# Designing a nanobody against a DUF3253 domain-containing protein

The target was a DUF3253 domain-containing protein from *Aquiflexum gelatinilyticum*.

Target sequence: MANFPDSENPNILTLAIMEMCRVRKGEEFRPEDVVKWLFPESWEYFVEDVHAAMDDLQKKGKIEVLENGEPVCSEGFANADLRIRSKS

Starting nanobody, numbered sequentially: QVQLVESGGGLVQPGRSLRLSCAASGYTISDSLVAWYRQAPGKQRELVASIFSSGTTDYADSVKGRFTISRDNGKNTVYLQMNSLKPEDTAVYYCNVREINYWGQGTQVTVSS

The predicted pose of the binder on its target:
């Protein structure tokens, strides 16, 4: 299980999600797109970590998380088809 | 046409320093995520250091405290200052501009006594 640093200092996945939000300017992207971008040869090992970063950002109100085009609460995520969008 | 040119690699003794440069042309990198990766023979390419559009930096644990990434927007260039080099730092170093997913050709760093 991957270890995240203390929330007082953002980790690289938190920073990368926010960077992709800036670049995509309202377009949705998958959490997997972030780790594929950063770690193209080993991204699969970071999938749980990027989902954790996504959950944290959603709880802090920094991003929206969508399932099948609809906003969802981060608690109880059960499937693999999640999208991230910047908050307007 | 976009080009990224890495330079500054070489053969050095352990404990010495090198400064790598990633000079961009055809694209302004001042607001881009730029990252340095390295690949040793027979190993996967690994992320070493990142400088985000905000100016925030991040480092792999193996280089934290020894390497510093920086950006000079006036020269459209990103640098990697590598201090206290170890044989384990031997690799080809690549820069990448994430917004366009563009890689340079790489520069060889060899740390050997």
């Amino acid at each position: 299980m991957a270890n995240f640093p203390d929330s007082e200092n953002p980790n690289i996945l938190t920073l990368a999600i926010m960077e992709m939000c800036r670049v995509r300017k309202g377009e949705e992207f998958r959490p997997e797109d972030v780790v594929k971008w950063l770690f193209p040869e080993s991204w699969e090992y970071f999938v749980e970590d990027v989902h954790a970063a996504m959950d944290d950002l959603q709880k802090k109100g920094k991003i929206e998380v969508l399932e099948n085009g609809e906003p969802v609460c981060s608690e109880g995520f059960a499937n693999a088809d999640l999208r991230i969008r910047s908050k307007s | 046409q976009v080009q990224l040119v890495e330079s500054g690699g070489g053969l050095v003794q352990p404990g010495r320093s090198l400064r790598l440069s990633c000079a961009a042309s055809g694209y302004t990198i001042s607001d881009s995520l730029v990252a340095w990766y390295r690949q040793a023979p027979g190993k996967q390419r690994e992320l070493v250091a990142s400088i985000f559009s905000s100016g925030t930096t991040d480092y792999a644990d193996s280089v934290k405290g020894r390497f510093t990434i920086s950006r000079d927007n006036g020269k459209n260039t990103v640098y990697l200052q590598m201090n206290s080099l170890k044989p384990e730092d031997t690799a080809v170093y690549y820069c990448n501009v994430r917004e366009i997913n563009y890689w340079g050709q790489g520069t060889q760093v060899t740390v050997s006594s």

All structures and binding effects described here were computed, not measured.

## Round 1: F52L + R98P + E99T

This variant was predicted to bind worse than the starting design. In the binder's CDR2, Phe52 had covered the target's helical residues Ile12, Leu15, Ala16 and Glu19. In CDR3, Arg98 had rested against target Trp37, and Glu99 had formed a salt bridge with target Arg22. The variant found no reliable pose, perhaps partly because threonine cannot supply that charge.

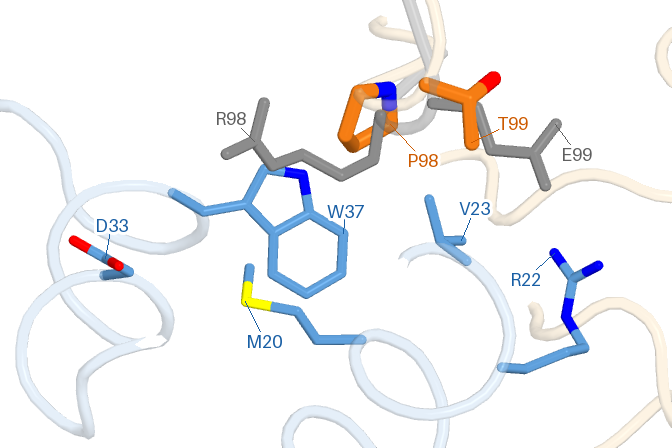
R98P + E99T laid onto the earlier pose near Arg22 and Trp37, with old side chains gray, new ones orange and target residues blue. Only one of the repeated predictions is pictured each time, with dashes for its possible hydrogen bonds; the text follows the consensus of the predictions, so the two can differ.

## Round 2: L33M + S50Y

Predicted binding was worse with this pair. CDR1's Leu33 had lain against target Glu19 and Trp37, its backbone hydrogen-bonded to Glu19, while CDR2's Ser50 only grazed target Ile12. A tyrosine may have been too bulky there, but no dependable pose emerged to show it.

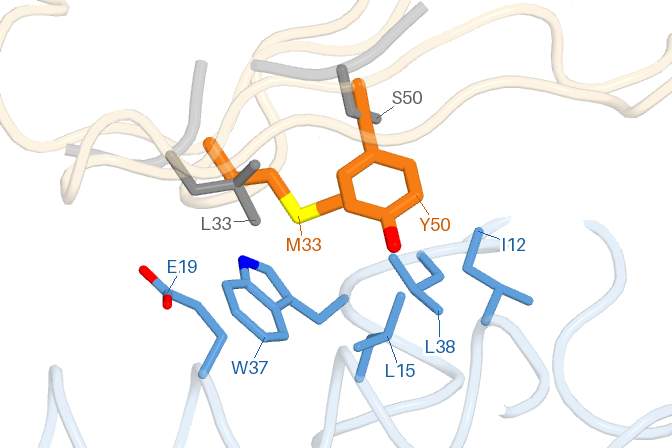
L33M + S50Y beside target Ile12, Glu19 and Trp37.

## Round 3: S32N + F52P

These edits were also predicted to weaken binding, and left the placement uncertain. CDR1's Ser32 had only brushed target Glu19 and Arg22. Proline at binder position 52 removed a broad aromatic surface and may have distorted CDR2.

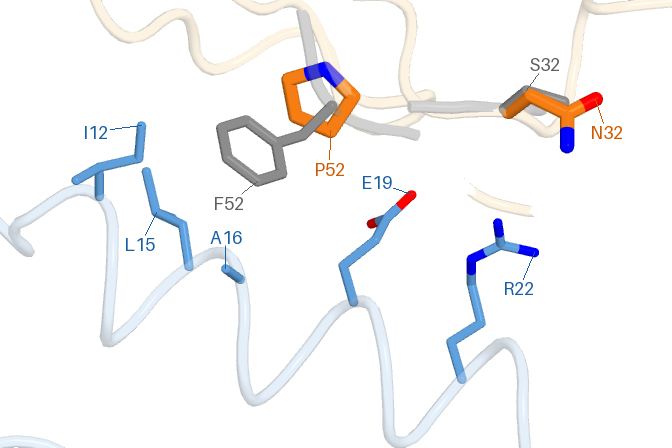
S32N + F52P laid onto the earlier pose near target Leu15, Glu19 and Arg22.

## Round 4: F52W + D58I + E99W

The resulting design was predicted to bind worse, with no settled pose. CDR2's Asp58 had sat against target Ile12, seemingly a good neighbour for isoleucine. Any benefit may have been outweighed by the bulky tryptophans or the lost charge opposite target Arg22.

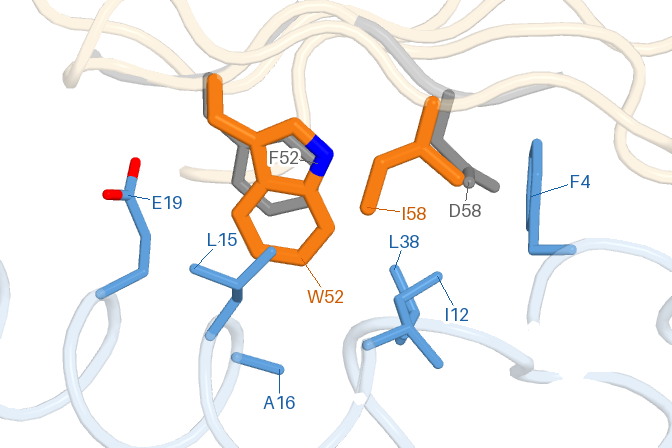
F52W + D58I near target Ile12, Leu15 and Glu19.

## Round 5: S50T + R98P

This pair was predicted to bind far better and became the running best. Binder Pro98 stayed against target Trp37 and added a backbone hydrogen bond to it, possibly by stiffening CDR3. Thr50, like the serine, only skimmed target Ile12, while binder Leu33 moved from Trp37 to Leu38. R98P had also appeared in round 1, so its companions evidently mattered.

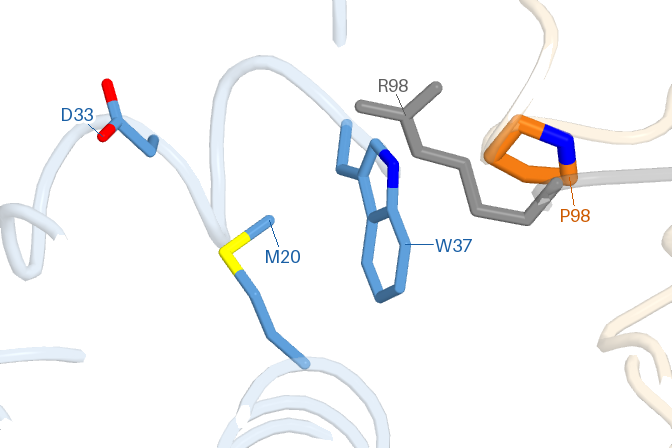
R98P beside target Met20, Asp33 and Trp37.

## Round 6: S32A + F52Y + P98V

Against the new running best, predicted binding was far worse. Binder Tyr52 kept the phenylalanine's contacts, but Ala32 had no steady partner, and Val98 touched target Trp37 without the backbone hydrogen bond. The pose shifted, and binder Leu33 lost both its hydrogen bond to target Glu19 and its contact with Leu38.

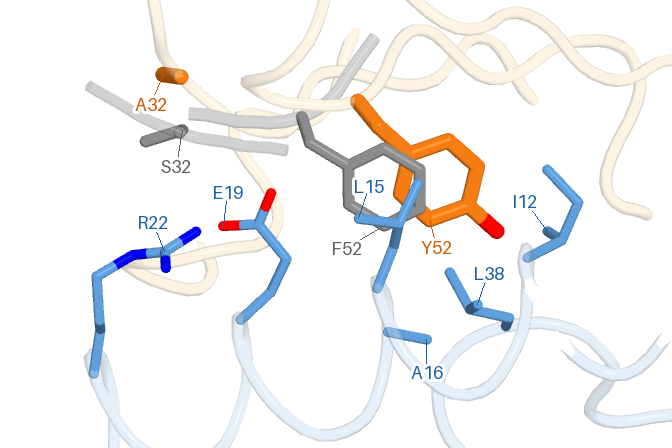
S32A + F52Y near target Leu15, Glu19 and Arg22.

## Round 7: L33F + D58S + P98K

Together these were predicted to bind better, and were carried forward. Binder Phe33 spanned target Glu19, Trp37 and Leu38, its larger ring apparently bridging the two helices, though the backbone hydrogen bond to Glu19 went. Lys98 kept proline's interactions and added a hydrogen bond to the backbone of target Trp37. Ser58 touched the target only lightly. Elsewhere, binder Asp61 reached target Asn3, while Phe52 lost target Ala16 and Thr56 lost Leu15.

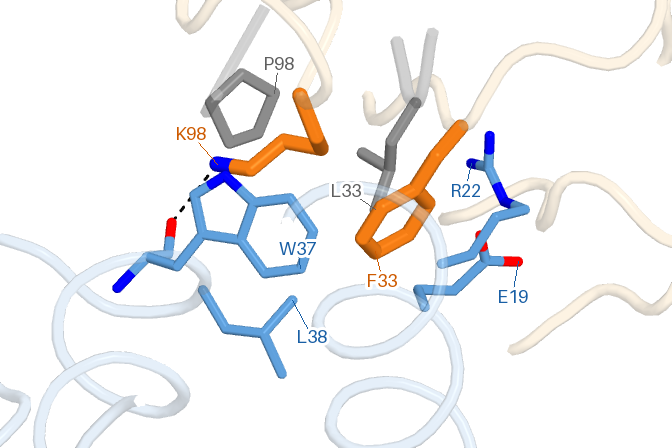
L33F + P98K beside target Glu19, Trp37 and Leu38.

## Round 8: F33G + F52I + Y59H

This combination was predicted to bind far worse and could not be placed reliably. Glycine removed the binder's bridging ring at 33 just as isoleucine replaced the ring at 52, probably leaving the helices poorly covered. CDR2's Tyr59 had had no lasting contact to lose.

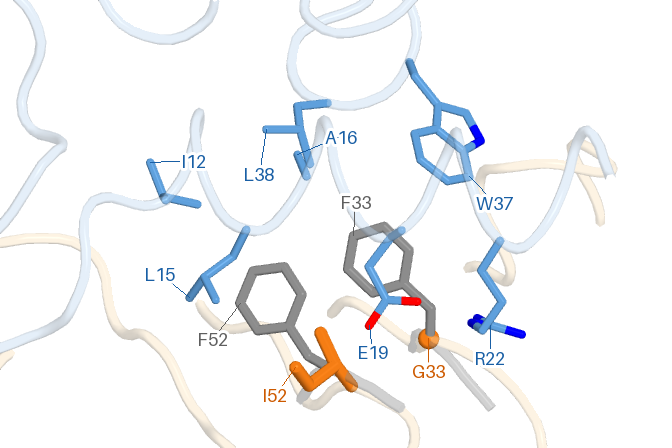
F33G + F52I laid onto the earlier pose near target Leu15, Glu19 and Trp37.

## Round 9: D31T + F52V + Y59W + E99D

Predicted binding was better, making this the running best. Binder Trp59 lay against the target's loop residues Glu8 and Asn9, with a backbone hydrogen bond to Asn9. The smaller Val52 kept target Leu15 and Glu19 but gave up Ile12, perhaps making room for its neighbours: binder Phe33 now reached Ala16, Thr50 settled against Ile12, and Thr56 regained Leu15.

Binder Asp99 preserved the salt bridge to target Arg22 and touched Val23. CDR1's Thr31 only grazed Arg22, and Asp61 left target Asn3. No single edit could be given the credit.

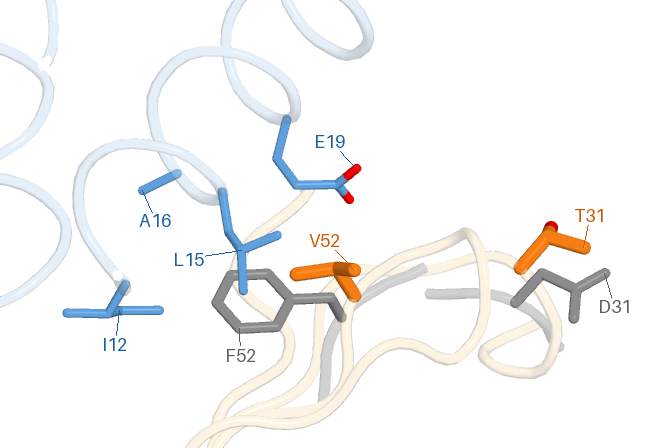
D31T + F52V near target Ile12, Leu15, Ala16 and Glu19.

## Round 10: F33L + V52F + S58D

Restoring these starting residues gave a design predicted to bind worse. Binder Phe33 had been covering target Ile12, Ala16, Glu19, Trp37 and Leu38; leucine held only Glu19 and Trp37. Phe52 and Asp58 both met Ile12, but binder Thr50, Thr56 and Trp59 lost target Ile12, Leu15 and Glu8, respectively. The larger CDR2 residues may have displaced their neighbours.

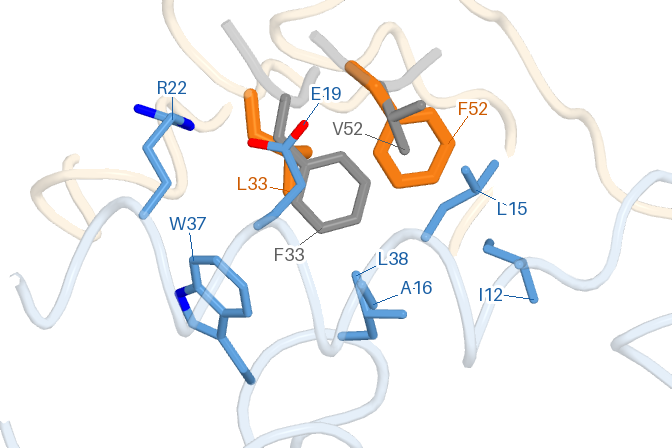
F33L + V52F near target Ile12, Glu19, Trp37 and Leu38.

## Round 11: F33R + T56K

With these edits, the nanobody was predicted to bind far worse and had no convincing pose. Binder Phe33 had occupied a largely hydrophobic patch, and CDR2's Thr56 had touched target Pro10 and Leu15. Long, charged side chains plausibly suited neither site.

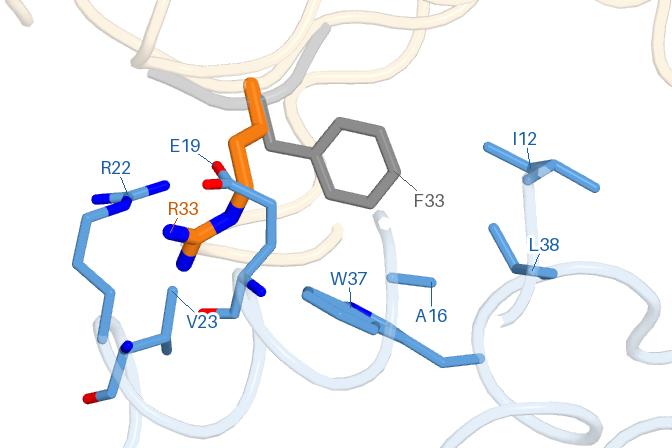
F33R laid onto the earlier pose among target Ala16, Glu19, Trp37 and Leu38.

## Round 12: V52K + S53N + K98W

Far worse binding was predicted here, again without a clear placement. CDR2's Ser53 had hydrogen-bonded to target Glu19 and Arg22, an arrangement asparagine might not reproduce. The edits also put a charge beside target Leu15 and removed the lysine that had bonded to target Trp37's backbone.

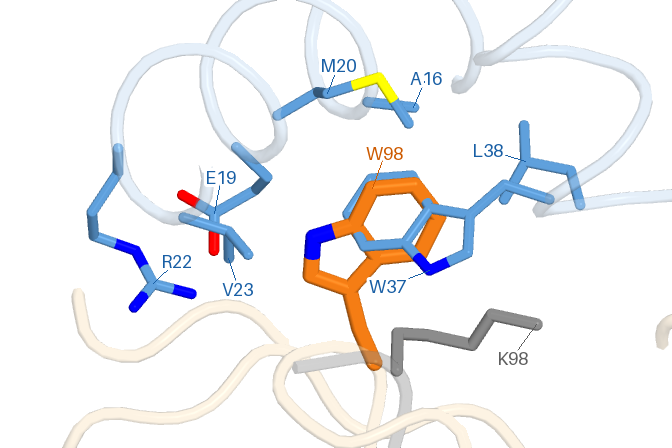
K98W laid onto the earlier pose near target Val23 and Trp37.

## Round 13: F33V + S54G + S58L

This set was predicted to bind far worse, and its pose was unresolved. In CDR2, Ser54 had made no steady contact and Ser58 only glancing ones. Valine was probably too short to span the helices as binder Phe33 had, although the other edits may have contributed.

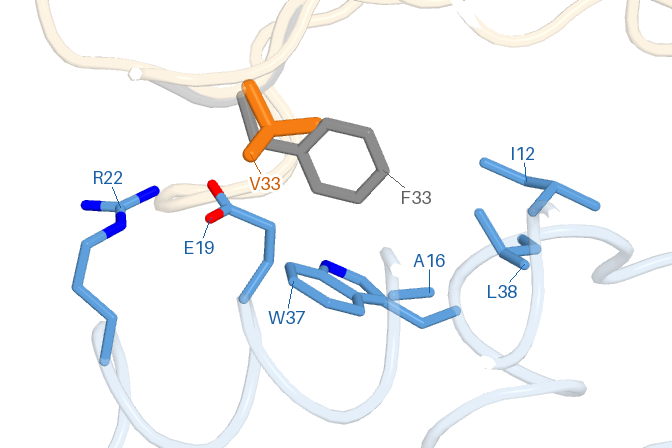
F33V laid onto the earlier pose near target Ala16, Trp37 and Leu38.

## Round 14: F33L + T56E + K98R

The prediction was for far worse binding. Binder Arg98 reproduced lysine's interactions with target Trp37, but Leu33 retained only Glu19, and Glu56 kept Leu15 while losing Pro10. The framework's Arg45 also lost its backbone hydrogen bond to target Glu41. Binder Ser58 gained hydrogen bonds to target Asn9 and Pro10 and contact with Ile12, apparently too little to compensate.

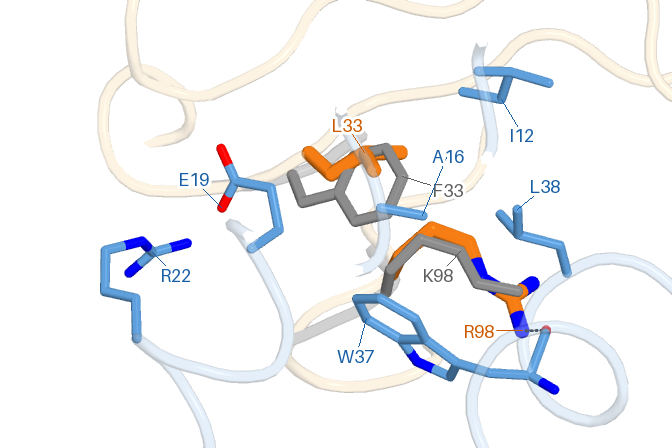
F33L + K98R beside target Glu19, Trp37 and Leu38.

## Round 15: S32A + F33P + S58L + K98P

This variant was predicted to bind far worse, with no trustworthy pose. Proline had been accommodated at binder position 98 earlier, so suspicion fell more on Pro33, which removed the ring and constrained CDR1. The effects of Ala32 and Leu58 could not be separated out.

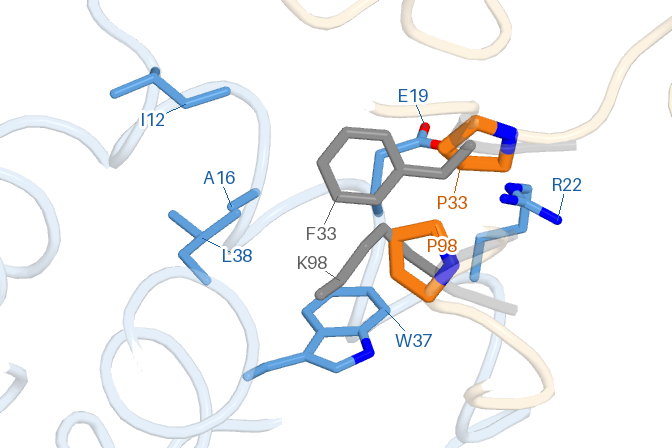
F33P + K98P laid onto the earlier pose near target Glu19, Trp37 and Leu38.

## Round 16: F33L + S53D + D99L

Binding was again predicted to be far worse, and the placement was doubtful. Besides shrinking binder residue 33, the edits put an acid where Ser53 had bonded to the acidic target Glu19 and removed the charge paired with target Arg22. Both changes were probably electrostatically unfavorable.

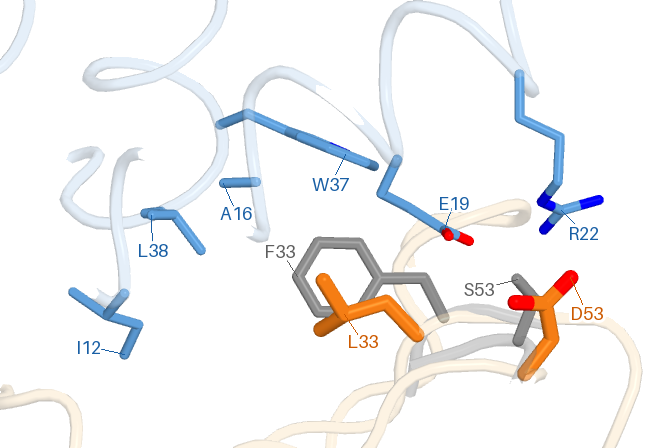
F33L + S53D near target Glu19, Arg22 and Trp37.

## Round 17: F33W + S58I

These larger side chains were predicted to bind far worse. Binder Trp33 kept most of phenylalanine's partners but lost target Ile12, while Ile58 rested against Ile12 and Leu15. As in round 10, binder Thr50, Thr56 and Trp59 each lost a contact, suggesting that enlarging residue 58 may unsettle CDR2.

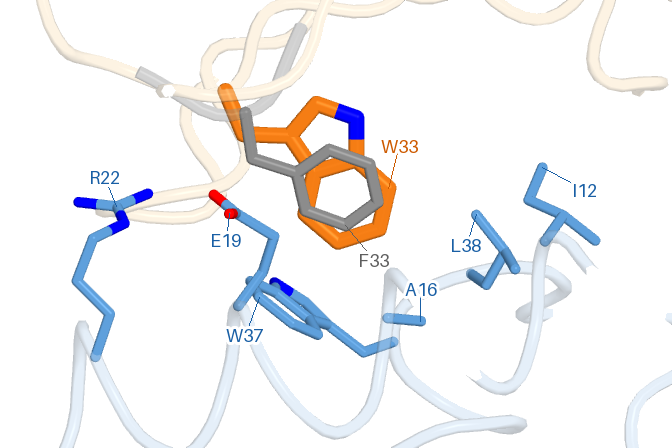
F33W among target Ala16, Glu19, Trp37 and Leu38.

## Round 18: W59N + D99F

Predicted binding became far worse. Binder Asn59 kept the backbone hydrogen bond to target Asn9 but lost tryptophan's packing against the loop. Phe99 touched target Glu19, Val23 and Trp37 at the cost of the Arg22 salt bridge, and binder Ser53 no longer nestled against Arg22. New contacts from binder Ser58 and Lys64 apparently did not offset these losses.

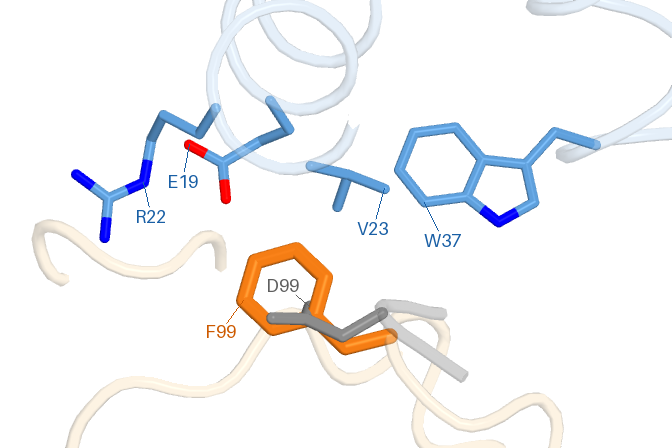
D99F near target Arg22, Val23 and Trp37.

## Round 19: F33Y + V52F + W59Y

Although all the new residues were aromatic, the design was predicted to bind far worse. The pose shifted, and binder Tyr33 held only target Glu19 and Trp37, perhaps because its hydroxyl fitted the nonpolar patch poorly. Phe52 added target Ala16, but Tyr59 left Glu8 and Asn9, merely brushing target Phe4.

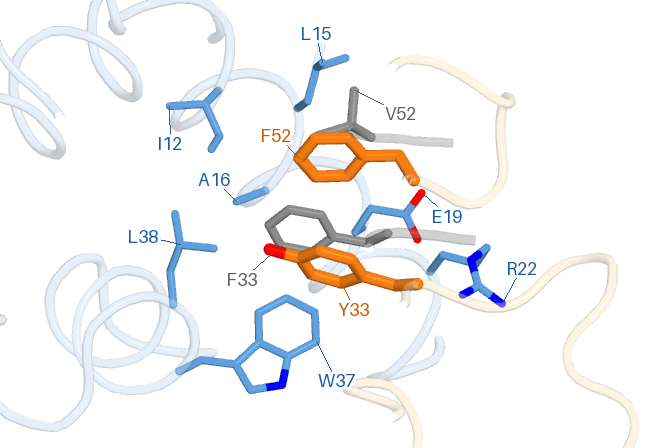
F33Y + V52F near target Ala16, Glu19 and Trp37.

## The final design

The overall best came from round 9 and carried D31T + L33F + S50T + F52V + D58S + Y59W + R98K + E99D. It was predicted to bind far better than the start, with a confidently modelled interface.

Final sequence: QVQLVESGGGLVQPGRSLRLSCAASGYTISTSFVAWYRQAPGKQRELVATIVSSGTTSWADSVKGRFTISRDNGKNTVYLQMNSLKPEDTAVYYCNVKDINYWGQGTQVTVSS

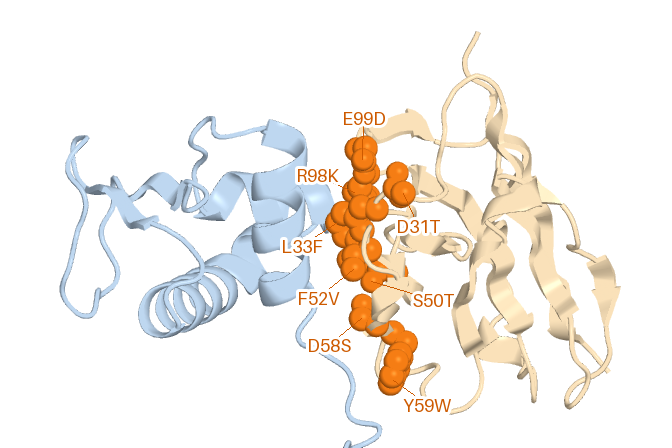
The final complex, with the target pale blue, the binder pale orange and side chains differing from the start as orange spheres.

## What this target wants

Edits always came in groups, so these preferences are inferred. The predictions favor phenylalanine at binder position 33, spanning the target's helices from Ile12 to Leu38. In CDR2, they favor compact Thr50, Val52 and Thr56 along target Ile12 and Leu15, Ser53 bonding to Glu19 and Arg22, a small residue at 58, and Trp59 against the Glu8–Asn9 loop.

In CDR3, they favor Lys98 hydrogen-bonding to target Trp37 and an acid at 99 opposite Arg22. The unedited framework completed the interface, with Tyr37 at target Leu38, Leu47 at Phe39, and Gln44 and Arg45 at Glu41.

The predictions argue against replacing Phe33, even with another aromatic, crowding CDR2, placing charges beside target Leu15, or trading the Arg22 salt bridge for hydrophobic contact.